# Recognition of a UPF0102 protein by a designed minibinder

The starting design was a 79-residue minibinder that lay against UPF0102 protein HMP0721_0479, from Eubacteriaceae, using two strands and two helices.

Target sequence: MNDKGQNKQKGNRAEQLAADYLSREKRHQILARNYLTAFGEIDIISKDDETLVFTEVKYRENTDHGLPGQAVGKAKQRHIIQTALYYLQENAVDDRALRFDVIEVWQRDKDRLAIHHIENAFQADRDY

Starting design: MKKRKILNLYVPLENSEGKKYTMLVTLKAKMTEEDLDKKLERVGKKLIAKDEEDRKELFKIVRKAAKEAFKELKEENKQ

Folding the sequences together gives this model.
Amino acid sequence: MNDKGQNKQKGNRAEQLAADYLSREKRHQILARNYLTAFGEIDIISKDDETLVFTEVKYRENTDHGLPGQAVGKAKQRHIIQTALYYLQENAVDDRALRFDVIEVWQRDKDRLAIHHIENAFQADRDY
Amino acid sequence: MKKRKILNLYVPLENSEGKKYTMLVTLKAKMTEEDLDKKLERVGKKLIAKDEEDRKELFKIVRKAAKEAFKELKEENKQ
Repeated sequence: MNDKGQNKQKGNRAEQLAADYLSREKRHQILARNYLTAFGEIDIISKDDETLVFTEVKYRENTDHGLPGQAVGKAKQRHIIQTALYYLQENAVDDRALRFDVIEVWQRDKDRLAIHHIENAFQADRDY
Repeated sequence: MKKRKILNLYVPLENSEGKKYTMLVTLKAKMTEEDLDKKLERVGKKLIAKDEEDRKELFKIVRKAAKEAFKELKEENKQ
């Protein structure tokens, strides 16, 4: 079996788990998933009460004893922020609290996945 | 010379409960000072704050940042 199909399935499952976590446990309203633009993609766009949340979901294959150690790189942060700006413009959003989150998902054991939700993992600054 | 008609200002904030977020404030070069003051009143109501004292402190931060950015925007568009 080709690993490319399995990796896509793992990514899809991690994203679905993150979406379920955000909606069911964190009570977010899911507004969009896999929002794609020329600047990049945002995995989940949701609303936490009045705050608009842009979430990147990362699947980690190998986490030993602690929180995943890798942050979203600066280049990826820029793409996510620019994609979010495009979303804001297309939906005529202004004057709103925003948050950029990361959800990391990994296999805890054979049967269980684990989630680490990093609220406000990075921020858009001053202006764009 | 840069002449921005619209400036999307992102103000990073942390309230007294430690909740971090960014307030988006959209500024337009055509706005008057009065337009800005009215917008800031509405923005103040949307701040995520523990209580009214916390809201007032967050509002001071946002108002200062918005006023400074607005002044720069108006200067860019001054002929």

The binder's second strand paired with the target's backbone from Asp95 to Leu98. On its first strand, Tyr10 rested against target Leu98, Ala124 and Asp125. Its first helix met target Asp95 through Lys39, Val43 and Lys46, while Glu72 on its second helix formed a salt bridge with target Arg126.

All structures and binding changes described here were predicted by computation, not observed in experiments. Each mutant was made from, and compared with, the best design so far, called the working design.

## 1. Leucine 24 to lysine

Changing leucine 24 to lysine, on the binder's second strand, left predicted binding about the same. Leucine had touched target Asp94 and Leu98. Lysine lay against Leu88 and Leu98 and hydrogen-bonded to the Val93 backbone, keeping the backbone pairing with Arg96 but not Asp95. Its hydrocarbon stem may have stood in for leucine, although contacts also shifted elsewhere. Leu24 was retained.

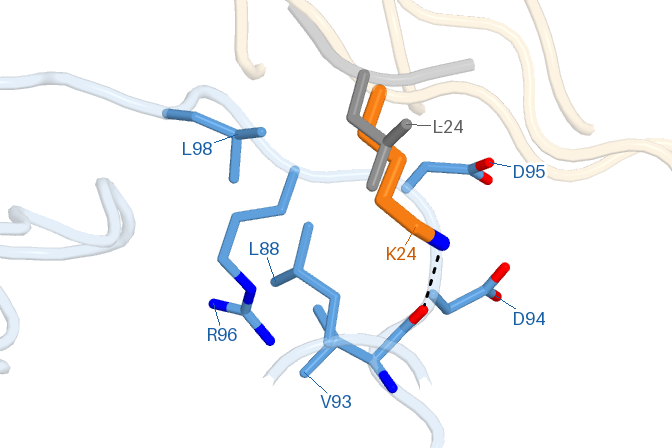
Leucine 24 (gray) to lysine (orange), with target residues including Leu88, Val93 and Leu98 in blue. The close-ups each come from a single predicted structure, whose polar contacts are dashed; the discussion ignores those that don't recur across predictions.

## 2. Lysine 20 to leucine

The substitution of lysine 20 to leucine, on the same strand, was predicted to be neutral and was not kept. Packing against target Asn120 gave way to a hydrogen bond from the binder's backbone to that residue, suggesting that the positive charge had contributed little.

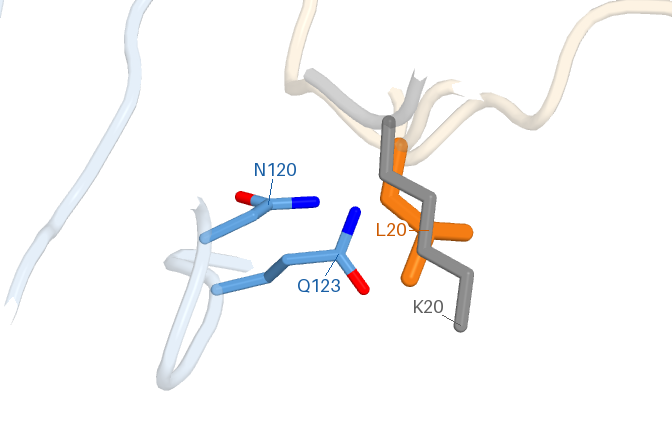
Lysine 20 to leucine, beside target Asn120 and Gln123.

## 3. Tyrosine 21 to leucine

Mutating tyrosine 21 to leucine was predicted to weaken binding, so tyrosine stayed. This second-strand residue had rested on target Ala97, and the mutant could not be placed reliably. A flat ring may cover alanine's small side chain better than a branched aliphatic group can.

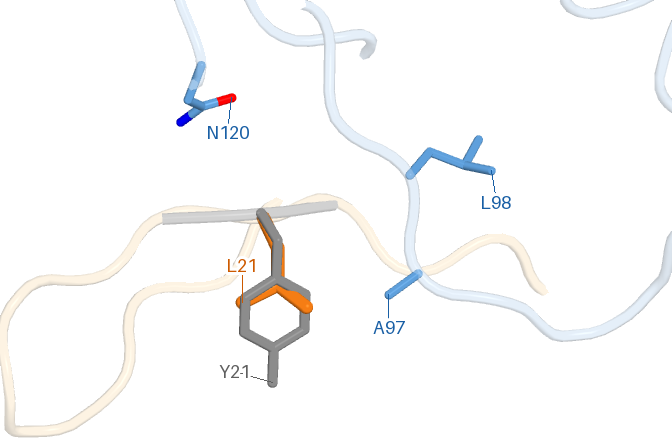
Tyrosine 21 to leucine, with target Ala97, Leu98 and Asn120.

## 4. Arginine 4 to asparagine

No appreciable change in binding was predicted for arginine 4 to asparagine. Neither residue made persistent contact with the target from this binder loop, which was consistent with the result. The working design kept its arginine.

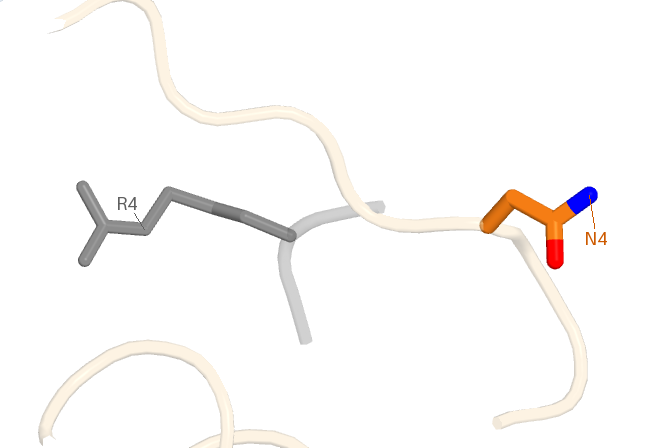
Arginine 4 to asparagine, with the old binder laid onto the new pose and no target residue close enough to draw.

## 5. Tyrosine 21 to arginine

Binding was predicted to weaken on changing tyrosine 21 to arginine, and the mutant was set aside. Its position on the target was too uncertain to assign new contacts. A flexible, charged side chain was plausibly a poor replacement for the ring over target Ala97.

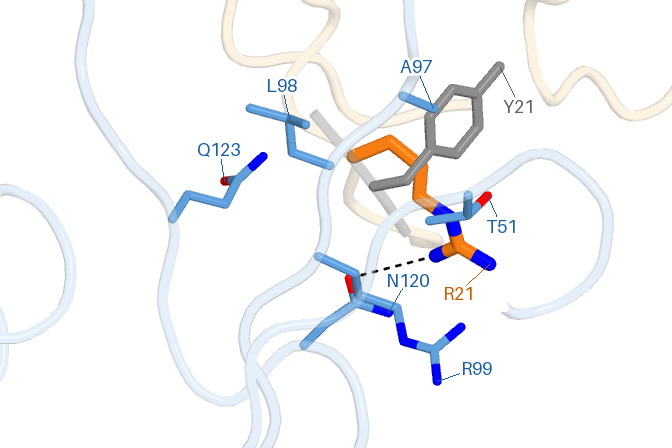
Tyrosine 21 to arginine, among target residues including Thr51, Ala97 and Arg99.

## 6. Lysine 20 to glutamate

The charge reversal of lysine 20 to glutamate had little predicted effect on binding and was not adopted. Glutamate hydrogen-bonded to target Asn120, against which lysine had packed. An uncharged amide can accommodate partners of either sign, which may explain the tolerance.

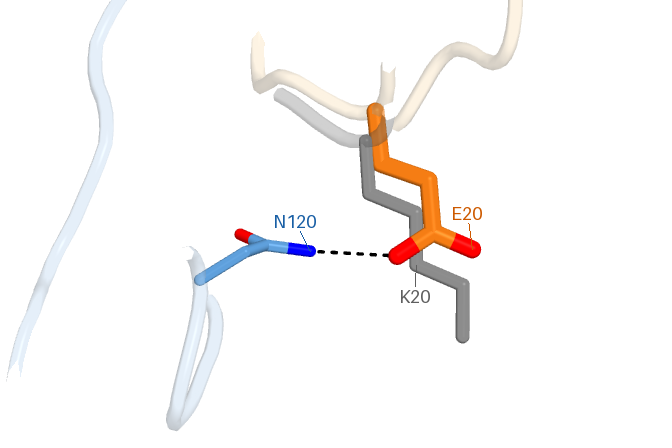
Lysine 20 to glutamate, next to target Asn120.

## 7. Lysine 46 to leucine

In the binder's first helix, lysine 46 to leucine was predicted to weaken binding greatly. Lysine had donated a hydrogen bond to the backbone of target Asp95, which a leucine side chain cannot do, and the mutant had no dependable bound arrangement. That bond may have anchored the helix beside the paired strands. Lys46 remained.

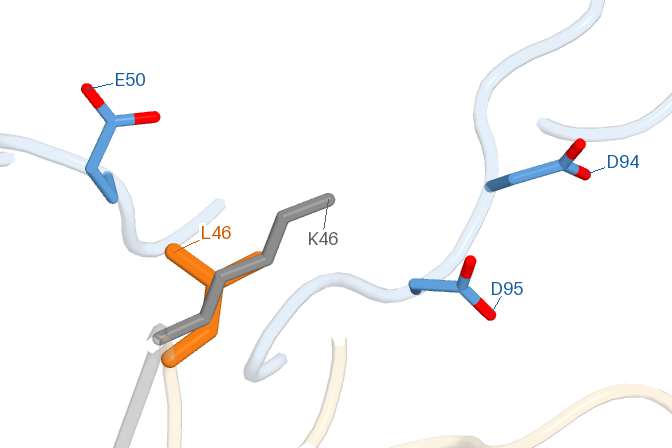
Lysine 46 to leucine, with target Glu50, Asp94 and Asp95.

## 8. Methionine 23 to glutamate

Changing methionine 23 to glutamate, on the binder's second strand, was predicted to weaken binding and was not carried forward. Methionine had lain across target Arg96 and Ala97, whereas the mutant's placement was uncertain. Despite the nearby arginine, this site seemed to favor nonpolar packing over a carboxylate, which is costly to strip of water.

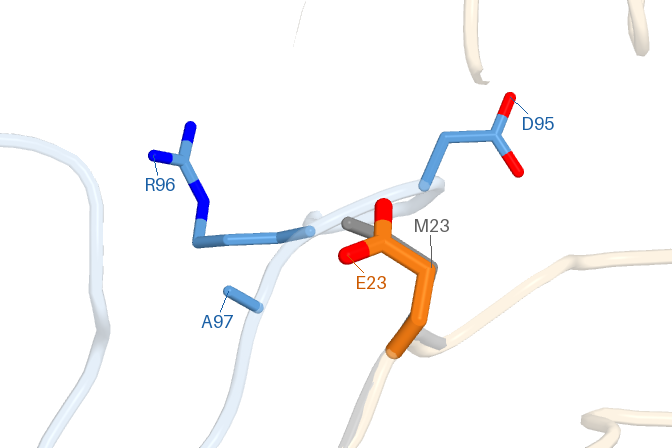
Methionine 23 to glutamate, with target Asp95, Arg96 and Ala97.

## 9. Tyrosine 10 to phenylalanine

The substitution of tyrosine 10 to phenylalanine, on the binder's first strand, was predicted to strengthen binding greatly, and this mutant became the working design. The ring kept its contacts with target Leu98 and Ala124, left Asp125, and reached Ile81, Leu85 and Tyr128. The backbone hydrogen bond with target Arg126 persisted.

Removing the hydroxyl probably let the ring settle into a hydrophobic pocket without burying a polar group. Its neighbors may have helped too: binder Asn8 now paired with the backbone of target Tyr128, and binder Pro12 met target Gln123.

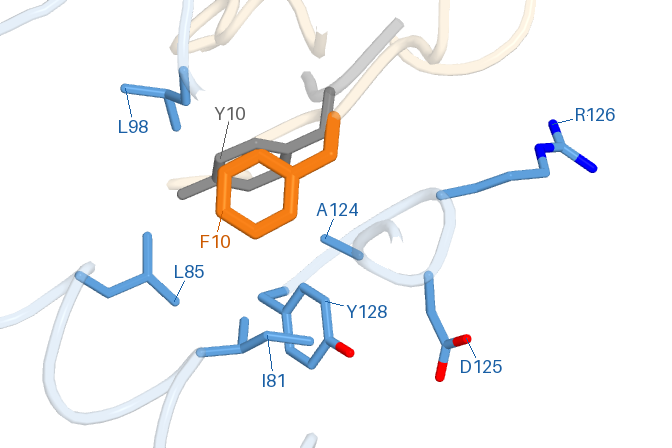
Tyrosine 10 to phenylalanine, among target residues including Ile81, Leu85, Leu98 and Tyr128.

## 10. Tyrosine 21 to glutamate

A large weakening of binding was predicted for tyrosine 21 to glutamate, and tyrosine was kept. The packing on target Ala97 disappeared, and glutamate offered only a hydrogen bond from its backbone to target Gln123. Aliphatic, basic and acidic replacements had now all fared worse, pointing to a need for tyrosine's broad ring.

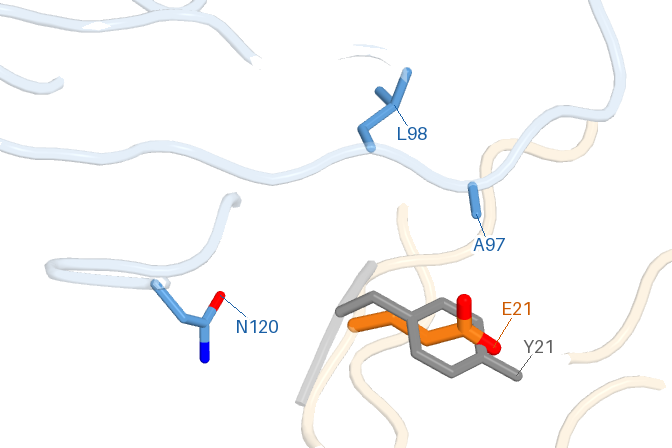
Tyrosine 21 to glutamate, with target Ala97, Leu98 and Asn120.

## 11. Lysine 20 to arginine

Predicted binding was essentially unchanged by lysine 20 to arginine, so lysine stayed. Where lysine had rested on target Asn120, arginine only grazed Arg99 and Asn120. As with leucine and glutamate, the identity of this side chain appeared to matter little.

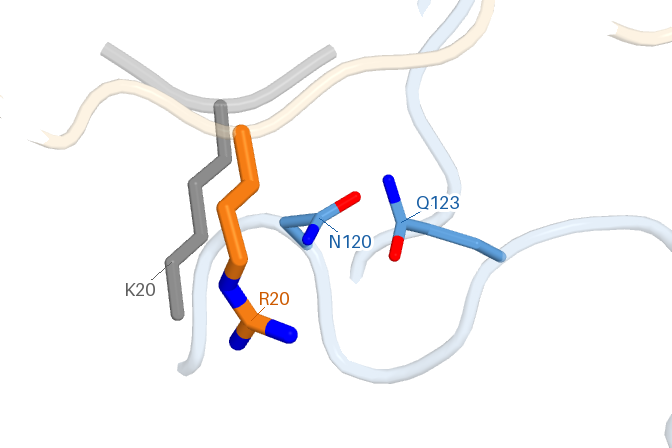
Lysine 20 to arginine, near target Asn120 and Gln123.

## 12. Glutamate 72 to tyrosine

In the binder's second helix, glutamate 72 to tyrosine was predicted neither to strengthen nor to weaken binding appreciably. In the working design, glutamate lay near the like charge of target Asp127, while tyrosine made no lasting contact. Any repulsion relieved was probably small, and the substitution was not kept.

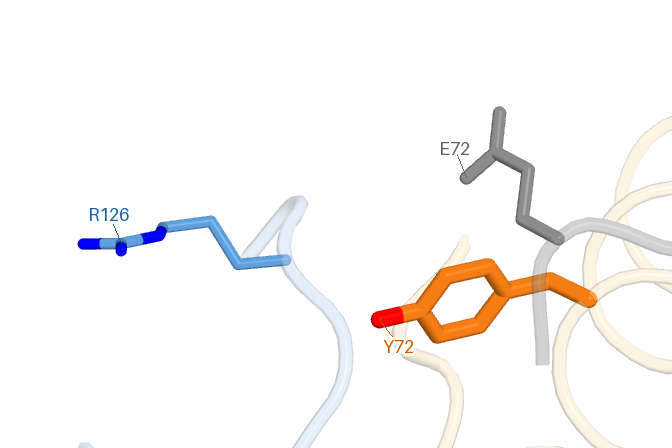
Glutamate 72 to tyrosine, with target Arg126.

## 13. Proline 12 to isoleucine

Mutating proline 12 to isoleucine, on the binder's first strand, was predicted to weaken binding. Both residues touched target Gln123, so the contacts did not explain the loss. Proline, which was retained, may have held the backbone in a favorable shape.

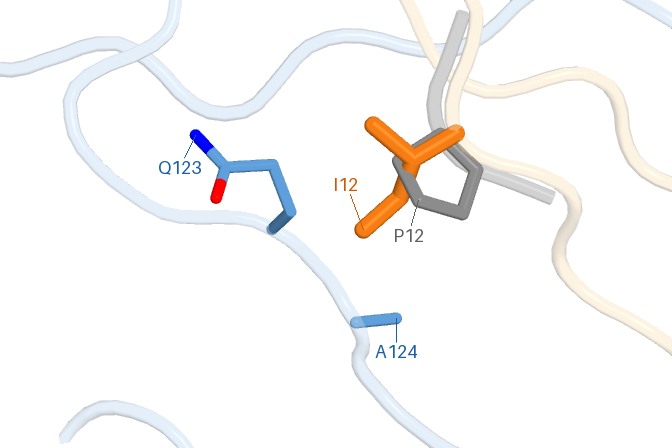
Proline 12 to isoleucine, beside target Gln123 and Ala124.

## 14. Threonine 26 to valine

Changing threonine 26 to valine, on the binder's second strand, was predicted to strengthen binding, and valine joined Phe10 in the working design. The hydrogen bond from this residue's backbone to target Asp95 survived, and valine added packing against Asp94. Meanwhile, binder Leu24 lost its contact with target Asp94 and its backbone pairing with Asp95, and binder Phe10 reached target Leu88.

Valine resembles threonine in shape but carries a methyl in place of the hydroxyl. It probably preserved the strand while offering more nonpolar surface, though the accompanying shifts may also have contributed.

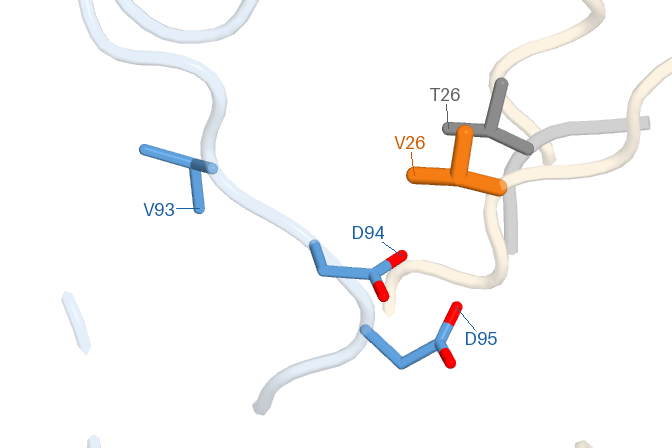
Threonine 26 to valine, with target Val93, Asp94 and Asp95.

## 15. Methionine 23 to isoleucine

Binding was predicted to weaken with methionine 23 to isoleucine, and methionine stayed. Both side chains lay against target Arg96 and Ala97, leaving no lost contact to account for the result. Taken with the glutamate mutant, this suggested that the site preferred a side chain both nonpolar and unbranched.

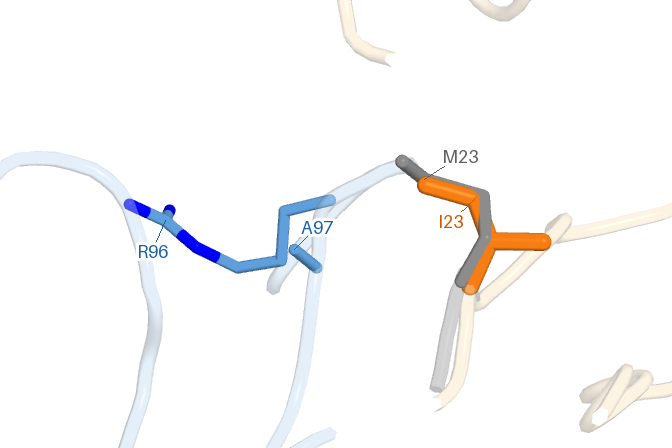
Methionine 23 to isoleucine, beside target Arg96 and Ala97.

## 16. Lysine 39 to histidine

The substitution of lysine 39 to histidine, in the binder's first helix, left predicted binding about level and was not adopted. Salt bridges with target Asp94 and Asp95, and packing on the latter, gave way to a hydrogen bond with Asp95. Gains elsewhere may have compensated: binder Phe10 regained contact with target Asp125 and a backbone bond with Arg126 that had lapsed, and binder Thr22 met target Ala124.

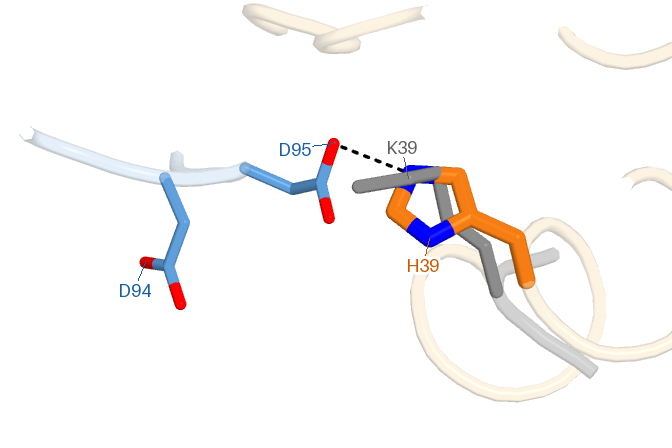
Lysine 39 to histidine, with target Asp94 and Asp95.

## 17. Leucine 7 to tyrosine

Little change in binding was predicted for leucine 7 to tyrosine, on the binder's first strand. Packing against target Asp127 was exchanged for a hydrogen bond to target Arg126, which also gained a backbone bond with binder Phe10 and a salt bridge with binder Glu72. These polar contacts may have barely repaid the cost of displacing water. Leu7 remained.

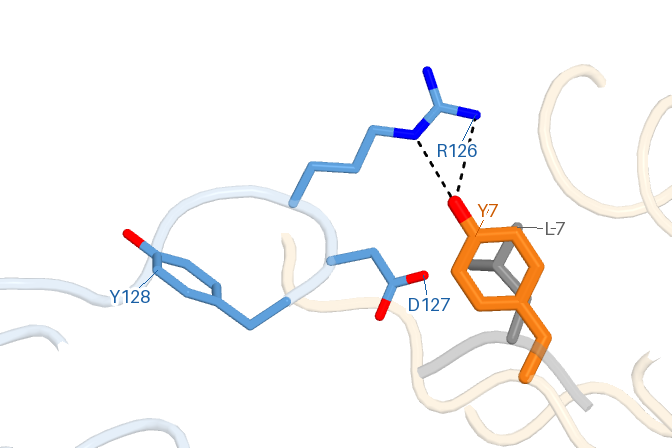
Leucine 7 to tyrosine, with target Arg126, Asp127 and Tyr128.

## 18. Lysine 78 to alanine

Shortening lysine 78 to alanine, in the binder's second helix, was predicted to be neutral for binding and was not kept. Neither residue steadily engaged the target. Elsewhere, binder Phe10 regained its backbone bond with target Arg126, and binder Thr22 traded packing on target Leu98 for a hydrogen bond to the Ala124 backbone, with no evident net effect.

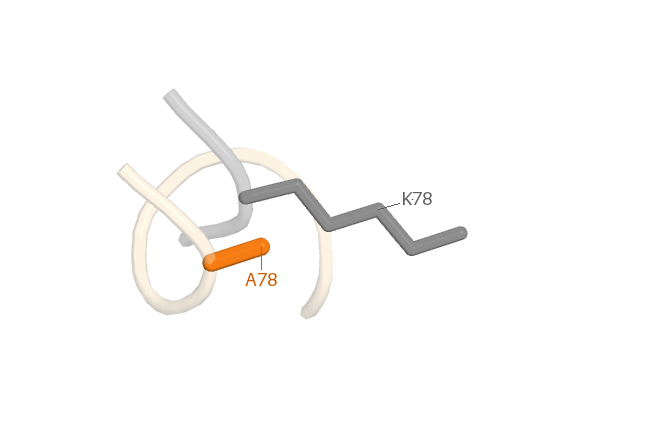
Lysine 78 to alanine, with no target residue near enough to be drawn.

## 19. Phenylalanine 10 to glutamine

Changing phenylalanine 10 to glutamine was predicted to weaken binding, so phenylalanine stayed. The ring had touched target Leu85, Leu88, Leu98, Ala124 and Tyr128, whereas glutamine reached only Ala124. Like the comparison with tyrosine, this implied that the pocket favored a bulky side chain without a polar tip.

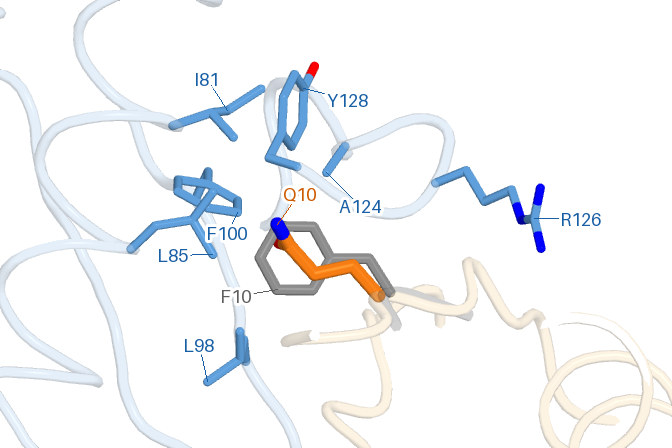
Phenylalanine 10 to glutamine, among target residues including Leu85, Leu98, Ala124 and Tyr128.

## The final design and what the target favored

The best design carried two substitutions, tyrosine 10 to phenylalanine and threonine 26 to valine. It was predicted to bind far more strongly than the starting design, through a confidently modelled interface.

Final design: MKKRKILNLFVPLENSEGKKYTMLVVLKAKMTEEDLDKKLERVGKKLIAKDEEDRKELFKIVRKAAKEAFKELKEENKQ

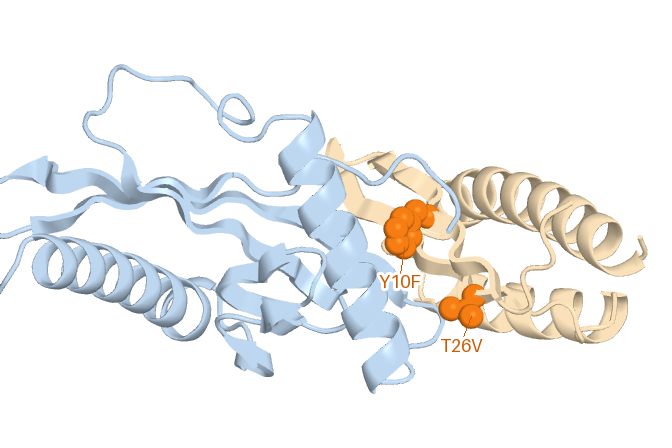
The whole final complex, with the target pale blue, the binder pale orange and the substituted Phe10 and Val26 side chains as orange spheres.

The predictions favored a binder that paired its backbone with the target's, through binder Thr22 and Leu24 to target Leu98 and Arg96, and through binder Asn8 to target Tyr128. On that framework, the largest gain came from a nonpolar aromatic ring at position 10, seated among target Leu85, Leu88, Leu98, Ala124 and Tyr128. Valine at position 26 added a small nonpolar side chain against target Asp94. The other preferred binder residues were aromatic Tyr21 over target Ala97, flexible Met23 across Arg96 and Ala97, rigid Pro12 beside Gln123, and Lys46 as a hydrogen-bond donor to the Asp95 backbone.

Binder positions 4, 7, 20, 24, 39, 72 and 78 tolerated the substitutions tried, without benefit. The predictions argued against polar side chains at position 10, threonine's hydroxyl at 26, loss of the ring at 21, an acidic or branched residue at 23, isoleucine in place of Pro12, and a purely hydrocarbon side chain in place of Lys46.